A nanobody against a general stress protein

The target, a general stress protein from the Terrabacteria group: MVTRSTFTPVADGDALDALWERSGAEPVVLFKHDPFCSISLVAYQEVANLGRDVAVVDVARAKALAKDVAKRTGVRHESPQVIVLRDGAAAWDASHWDITANAIADALADGPATP

The starting binder, a 116-residue nanobody: QVQLQESGGGLVQPGGSLRLSCAASGDISSIRVIGWYRQSPGKQRELVATISSGGIAAHVYSVKGRFTISRENAKNAWYLQMNSLKPEDTGVYYCHAVTRRLRESWGQGTQVTVSS

Here is the predicted structure of the unmutated complex.
Amino acid sequence: MVTRSTFTPVADGDALDALWERSGAEPVVLFKHDPFCSISLVAYQEVANLGRDVAVVDVARAKALAKDVAKRTGVRHESPQVIVLRDGAAAWDASHWDITANAIADALADGPATP
Amino acid sequence: QVQLQESGGGLVQPGGSLRLSCAASGDISSIRVIGWYRQSPGKQRELVATISSGGIAAHVYSVKGRFTISRENAKNAWYLQMNSLKPEDTGVYYCHAVTRRLRESWGQGTQVTVSS
């Protein structure tokens, strides 16, 4: 049985603060997704197959939040983009066609998505 | 470069069906995703469905269960089967391609009108 990811929308800067705090205890997968973009829908399917909790920023509606992520991480904004956060810092990122479930799982250092 | 040409639009009554076709020419092997978009008068162009080069399809919620994107590799053609059409589906439908190098191509569009 394929385990699907749980997507949790990031609504505001307070939600980002909570994710940064959580990254000190466990890695956080942050997905910058544009639901109106074909490239981002392809990436969405990859992220859904990861089988993890994933924080999602809707970059079509929350442009200021996407800029805040870039400011906090020092990672240039791209769309779609996945960032893995550890200890309040971007440990890994990928954009566009580089977003694959296997690459994200490798970046999490826990191997394939096993709970 | 990739060139796209849509066909299959027309006037149909509510509840009817249409099949849109998108024929591609040029550097077809570079295409990583094909999408169908639509634009109603006075509104922004919106994504309807996508299919990746690996054959994974996705449809937006408003058309799920009614529209099906597909491809026929032998003809370098992609299709949007549209069933149970509603007046809200009226608009110009565009085929869109994104390549491995992130270059975008658009077709000229085909009009779909759902009206009695």
């Amino acid at each position: 049985m394929v385990t699907r990811s749980t997507f949790t929308p990031v609504a505001d800067g307070d939600a980002l603060d909570a994710l940064w705090e959580r990254s000190g205890a466990e890695p956080v997968v942050l997905f910058k997704h544009d639901p109106f973009c074909s490239i981002s829908l392809v990436a969405y399917q990859e992220v859904a197959n990861l089988g993890r909790d994933v924080a999602v920023v809707d970059v079509a509606r929350a442009k200021a939040l996407a800029k805040d992520v870039a400011k906090r991480t020092g990672v240039r904004h791209e769309s779609p983009q996945v960032i893995v956060l550890r200890d309040g810092a971007a440990a890994w990122d990928a954009s566009h066609w580089d977003i694959t479930a296997n690459a994200i799982a490798d970046a999490l250092a826990d191997g394939p998505a096993t709970p | 470069q990739v060139q796209l040409q849509e066909s299959g639009g027309g006037l149909v009554q509510p509840g009817g069906s249409l099949r849109l076709s998108c024929a591609a020419s040029g550097d077809i092997s570079s295409i990583r995703v094909i999408g169908w978009y639509r634009q109603s008068p006075g509104k922004q162009r919106e994504l309807v469905a996508t299919i990746s080069s690996g054959g994974i399809a996705a449809h937006v919620y408003s058309v799920k269960g009614r529209f099906t994107i597909s491809r026929e590799n032998a003809k370098n053609a992609w299709y949007l089967q549209m069933n149970s059409l509603k007046p809200e589906d009226t608009g110009v439908y565009y085929c869109h391609a994104v390549t491995r190098r992130l270059r975008e191509s658009w077709g000229q569009g085909t009009q779909v009108t759902v009206s009695s």

The site comprises target residues S38, I39, L41, V42 and Q45 in helical structure, and P35, F36, C37, H96 and W97 in loops. Numbering is sequential along each chain, without an antibody scheme. All structures and outcomes here are computed predictions, not measurements. Each mutant is made from the baseline, the best design so far, and mutations always refer to the binder.

1. R32->Q/I56->D/R100->E. R32 in CDR1 lies against target W97, I56 in CDR2 grazes target Q45, and R100 in CDR3 hydrogen-bonds to W97 through its backbone. Set against the baseline, the mutant's predicted binding is far inferior. No reliable complex emerges. The lost W97 packing or the sharp shift toward negative charge could be responsible.

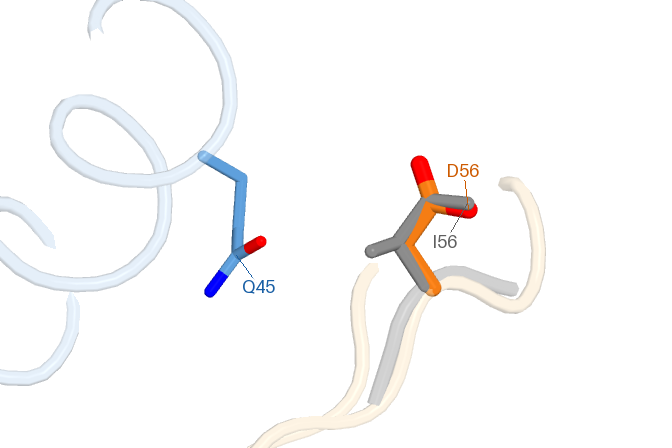
I56->D near target Q45, overlaid on the earlier pose, with the old side chain gray, the new one orange and target residues blue. These views use one predicted model apiece and draw its polar contacts as dashes; the text counts only contacts that most of the models share.

2. T50->N/I56->K/V98->T. T50 in CDR2 rests on target S38, I56 brushes Q45, and V98 in CDR3 sits against I39 and W97. Predicted association is strongly disfavored relative to the baseline. The binder cannot be placed with confidence. All three mutations add polarity, which may suit this largely nonpolar surface poorly.

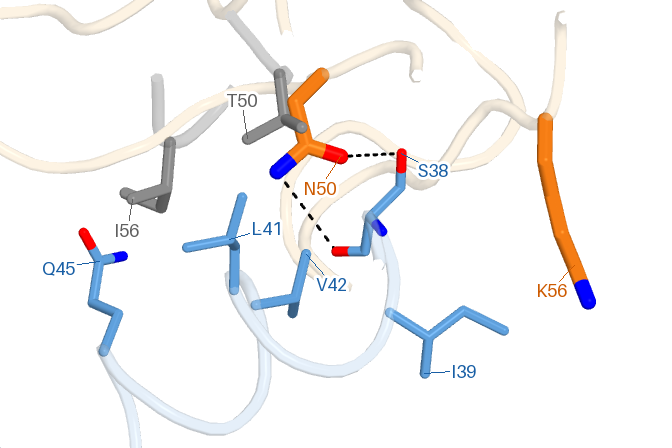
T50->N/I56->K with target S38, I39, L41, V42 and Q45.

3. L102->N. This CDR3 leucine lies against target H96 and W97. Carrying asparagine, the binder is predicted to bind far worse than the baseline. This single mutation leaves no dependable pose, probably because a polar amide cannot replace leucine's hydrocarbon against the two rings.

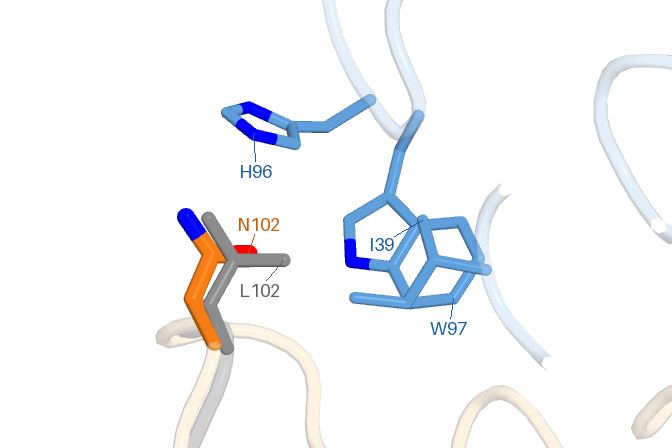
L102->N overlaid on the earlier pose, with target I39, H96 and W97.

4. I56->H. The isoleucine only skims target Q45. The mutant is modelled as a roughly equivalent binder, and the baseline stays. Histidine settles against Q45, and binder S52 picks up target V42. These contacts bring no clear benefit, suggesting a tolerant position at the rim.

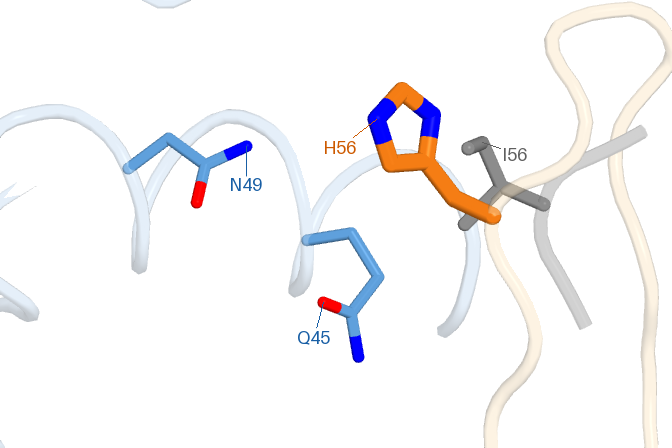
I56->H with target Q45 and N49.

5. A58->Y/R100->L/L102->P. A58 in CDR2 is in slight contact with target Q45, R100 makes its backbone bond to W97, and L102 covers H96 and W97. The prediction classes this mutant as strongly affinity-reducing. Its placement is uncertain. Proline removes the leucine packing and could distort CDR3, though the other mutations may contribute.

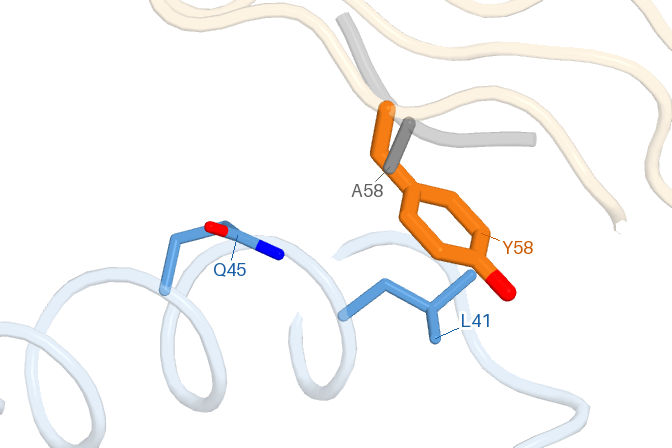
A58->Y with target L41 and Q45.

6. Consider L102->Y, again at the leucine against target H96 and W97. Relative to the baseline, predicted affinity is greatly lowered. There is no credible docked structure. An aromatic ring might seem a natural partner for these residues, but tyrosine is probably too large or rigid to fit.

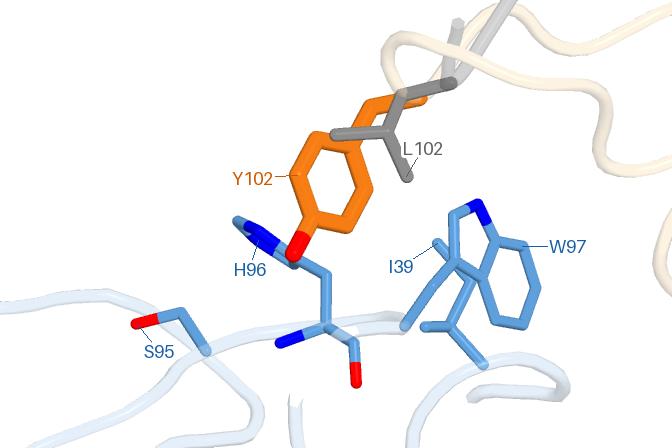
L102->Y overlaid on the earlier pose, with target I39, S95, H96 and W97.

7. T50->I/I56->V/R101->S. T50 touches target S38, I56 grazes Q45, and R101 in CDR3 has no persistent partner. Against the baseline, computed binding is far superior, and all three mutations are carried forward. I50 now spans target S38, L41 and V42, while V56 meets Q45. S101 makes no steady contact, and framework L47 loses target F36. Replacing a hydroxyl with hydrocarbon beside L41 and V42 is a plausible source of the gain, but no mutant isolates it.

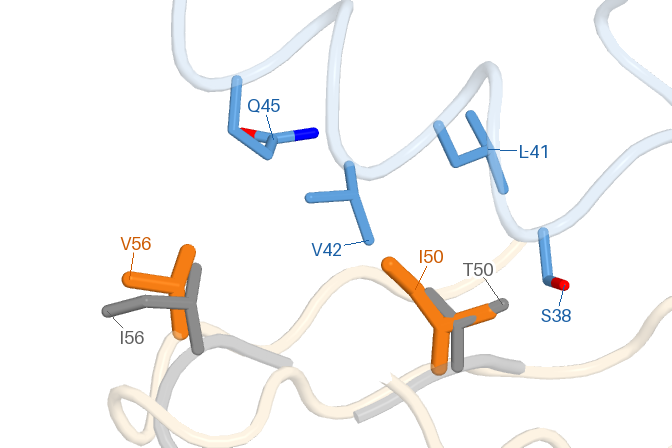
T50->I/I56->V with target S38, L41, V42 and Q45.

8. S52->T/V98->I/T99->I. In the new baseline, S52 in CDR2 contacts target V42, V98 lies on I39 and W97, and T99 bonds to W97 through its backbone. The mutant's predicted association is heavily disfavored. No convincing pose is found. Each side chain grows only modestly, so the fit may already be tight at one or more of these positions.

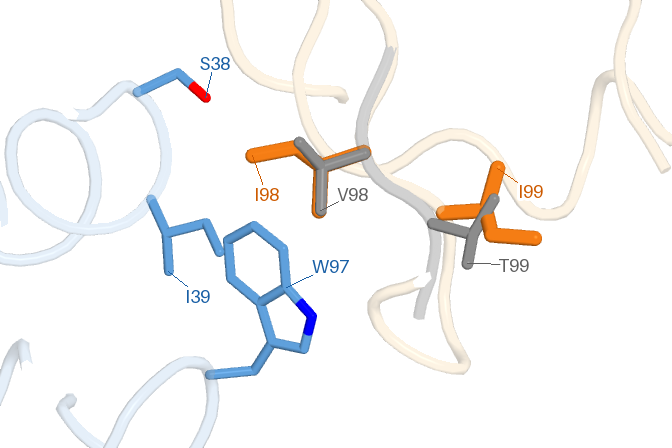
V98->I/T99->I overlaid on the earlier pose, with target S38, I39 and W97.

9. H96->Q. The binder's own H96, in CDR3, makes only a glancing contact with target S38. Carrying glutamine, the binder is expected to bind better, and this mutant becomes the baseline. Q96 hydrogen-bonds to S38, and framework Y37, already bonded to that serine's backbone, now also packs against it. The flexible amide probably reaches a bonding geometry that the histidine ring could not.

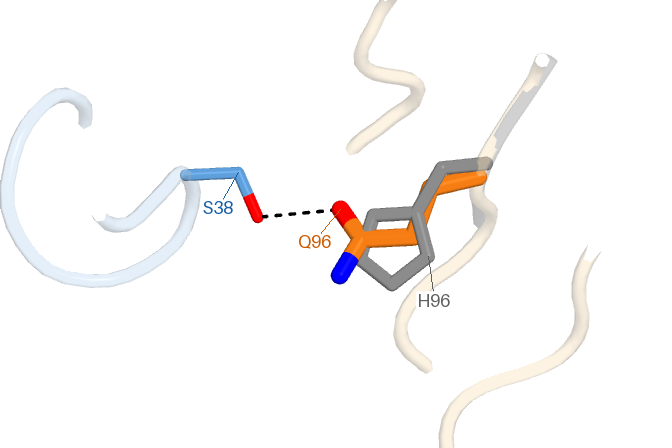
Binder H96->Q with target S38.

10. I50->H/S52->Q/L102->A. I50 covers target S38, L41 and V42, S52 touches V42, and L102 meets H96 and W97. The mutant is predicted to be a much weaker binder than the baseline. The complex is poorly defined, plausibly because hydrophobic packing is sacrificed on both the helix and the loop.

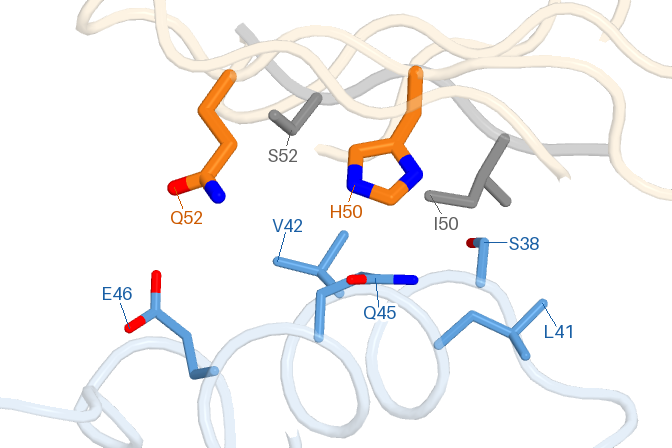
I50->H/S52->Q with target S38, L41, V42, Q45 and E46.

11. L102->V. The leucine bridges target H96 and W97. This mutation is classed as affinity-reducing in the prediction. Valine keeps the H96 contact but loses W97. It is less damaging than asparagine or tyrosine was in the earlier background, which suggests that it has suitable chemistry but too little reach.

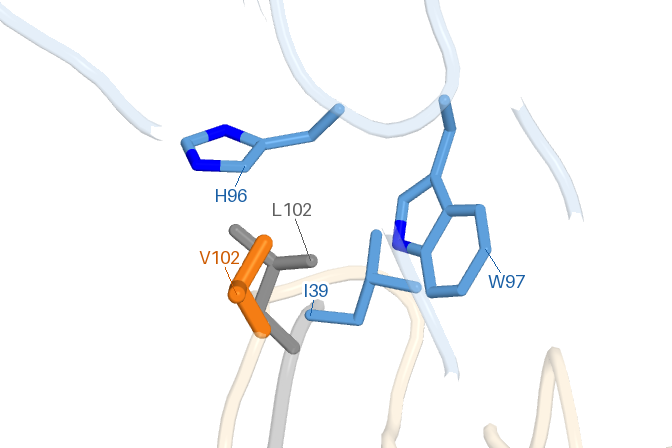
L102->V with target I39, H96 and W97.

12. Consider V33->Y, at a CDR1 valine touching target V42 and W97. Modelled affinity falls far below the baseline. The mutant finds no trustworthy pose. Valine sits between the helix and the tryptophan, where there is probably no room for a phenol ring.

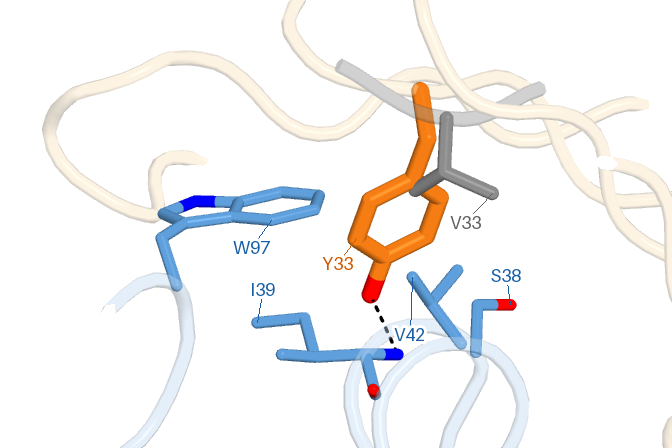
V33->Y with target S38, I39, V42 and W97.

13. I50->T/S52->D/L102->N. I50 lies across target S38, L41 and V42, S52 beside V42, and L102 against H96 and W97. Set against the baseline, predicted binding is greatly inferior. The binding mode is unresolved. L102->N alone had that effect on the starting design, so little can be concluded about restoring threonine or putting a charge beside V42.

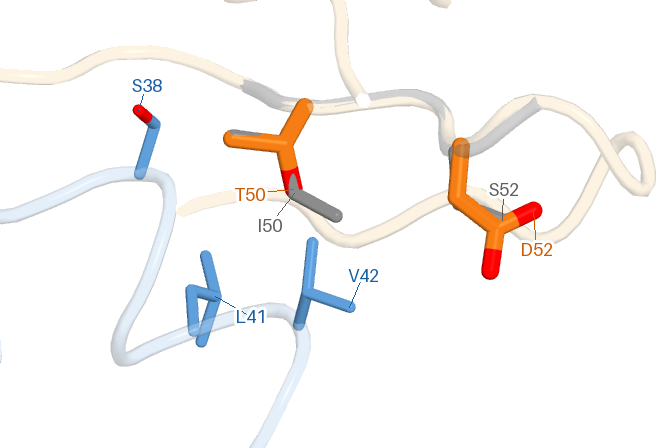
I50->T/S52->D overlaid on the earlier pose, with target S38, L41 and V42.

14. I50->W. The isoleucine rests on target S38, L41 and V42. With tryptophan, computed association is strongly disfavored. W50 keeps L41 and V42 and reaches Q45, but leaves S38. Binder Y37, V56 and A58 also lose their packing on target S38, Q45 and L41, respectively. The bulky indole seems to prop its neighbors away from the helix.

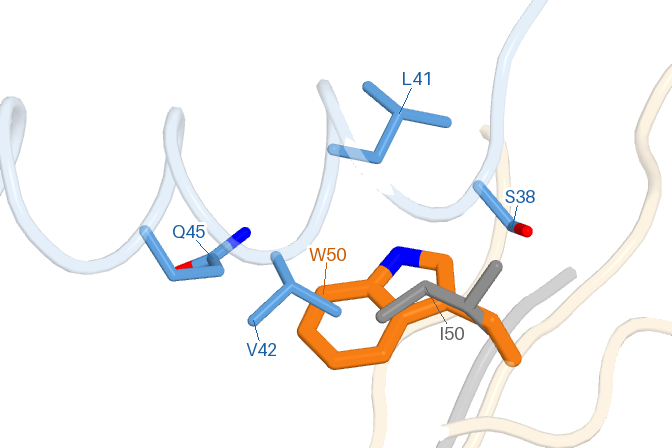
I50->W with target S38, L41, V42 and Q45.

15. V98->R/R100->S/L102->S. V98 contacts target I39 and W97, R100 makes a backbone bond to W97, and L102 lies on H96 and W97. Carrying these mutations, the binder is predicted to bind much worse than the baseline. No pose can be assigned confidently. The likely cost is trading two hydrophobic contacts around W97 for a charge and a small hydroxyl.

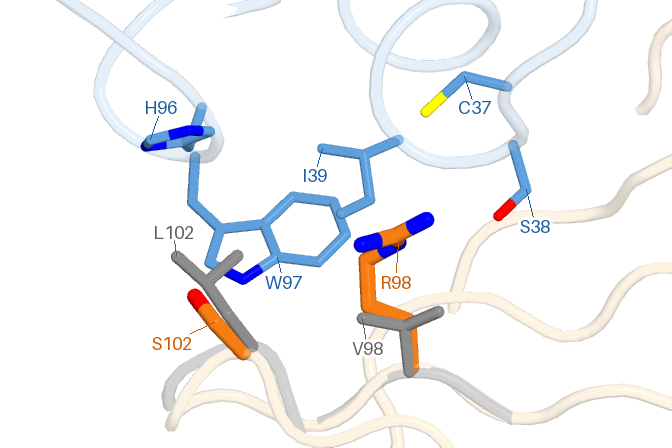
V98->R/L102->S overlaid on the earlier pose, with target C37, S38, I39, H96 and W97.

16. R100->G. The arginine hydrogen-bonds to target W97 through its main chain. The mutant is an approximately equivalent binder by prediction, and the baseline is retained. Glycine keeps only a faint contact with W97, so neither the arginine side chain nor this bond appears essential. Losing that side chain is therefore unlikely, by itself, to explain mutants 1, 5 and 15.

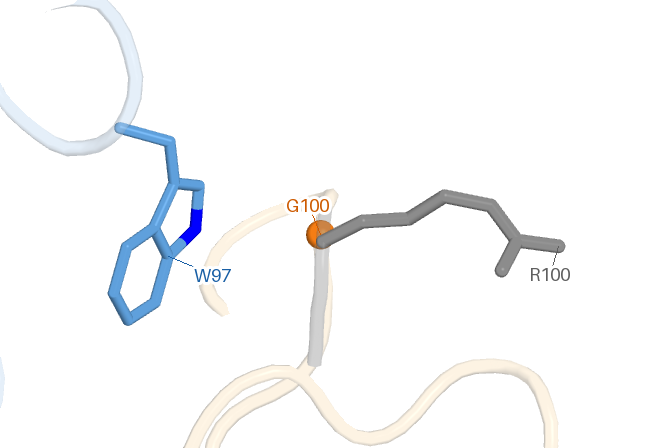
R100->G with target W97.

The best design is mutant 9, which carries T50->I/I56->V/H96->Q/R101->S. It has a confidently modelled interface and is predicted to bind far better than the starting nanobody.

Its sequence: QVQLQESGGGLVQPGGSLRLSCAASGDISSIRVIGWYRQSPGKQRELVAIISSGGVAAHVYSVKGRFTISRENAKNAWYLQMNSLKPEDTGVYYCQAVTRSLRESWGQGTQVTVSS

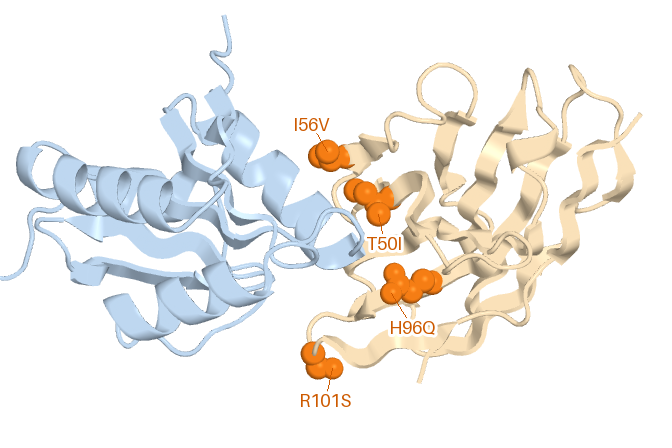
The final complex, with the target pale blue, the binder pale orange and side chains that differ from the start as orange spheres.

The predictions favor closely fitted aliphatic side chains on two patches of this target. On the helix, binder I50 covers S38, L41 and V42, flanked by L47, S52 and A58. Around target W97, binder V33, V98 and L102 supply packing, supported by R32 and a backbone bond from T99. Leucine is preferred over every replacement tried alone at 102. Target S38 offers the polar anchor, with hydrogen bonds from binder Y37 and Q96. Binder positions 56 and 100 look more forgiving. The changes to avoid are large aromatics at 33, 50 and 102, a shorter or polar side chain at 102 and, on evidence from combined mutations only, polar or charged residues at 50 and 98.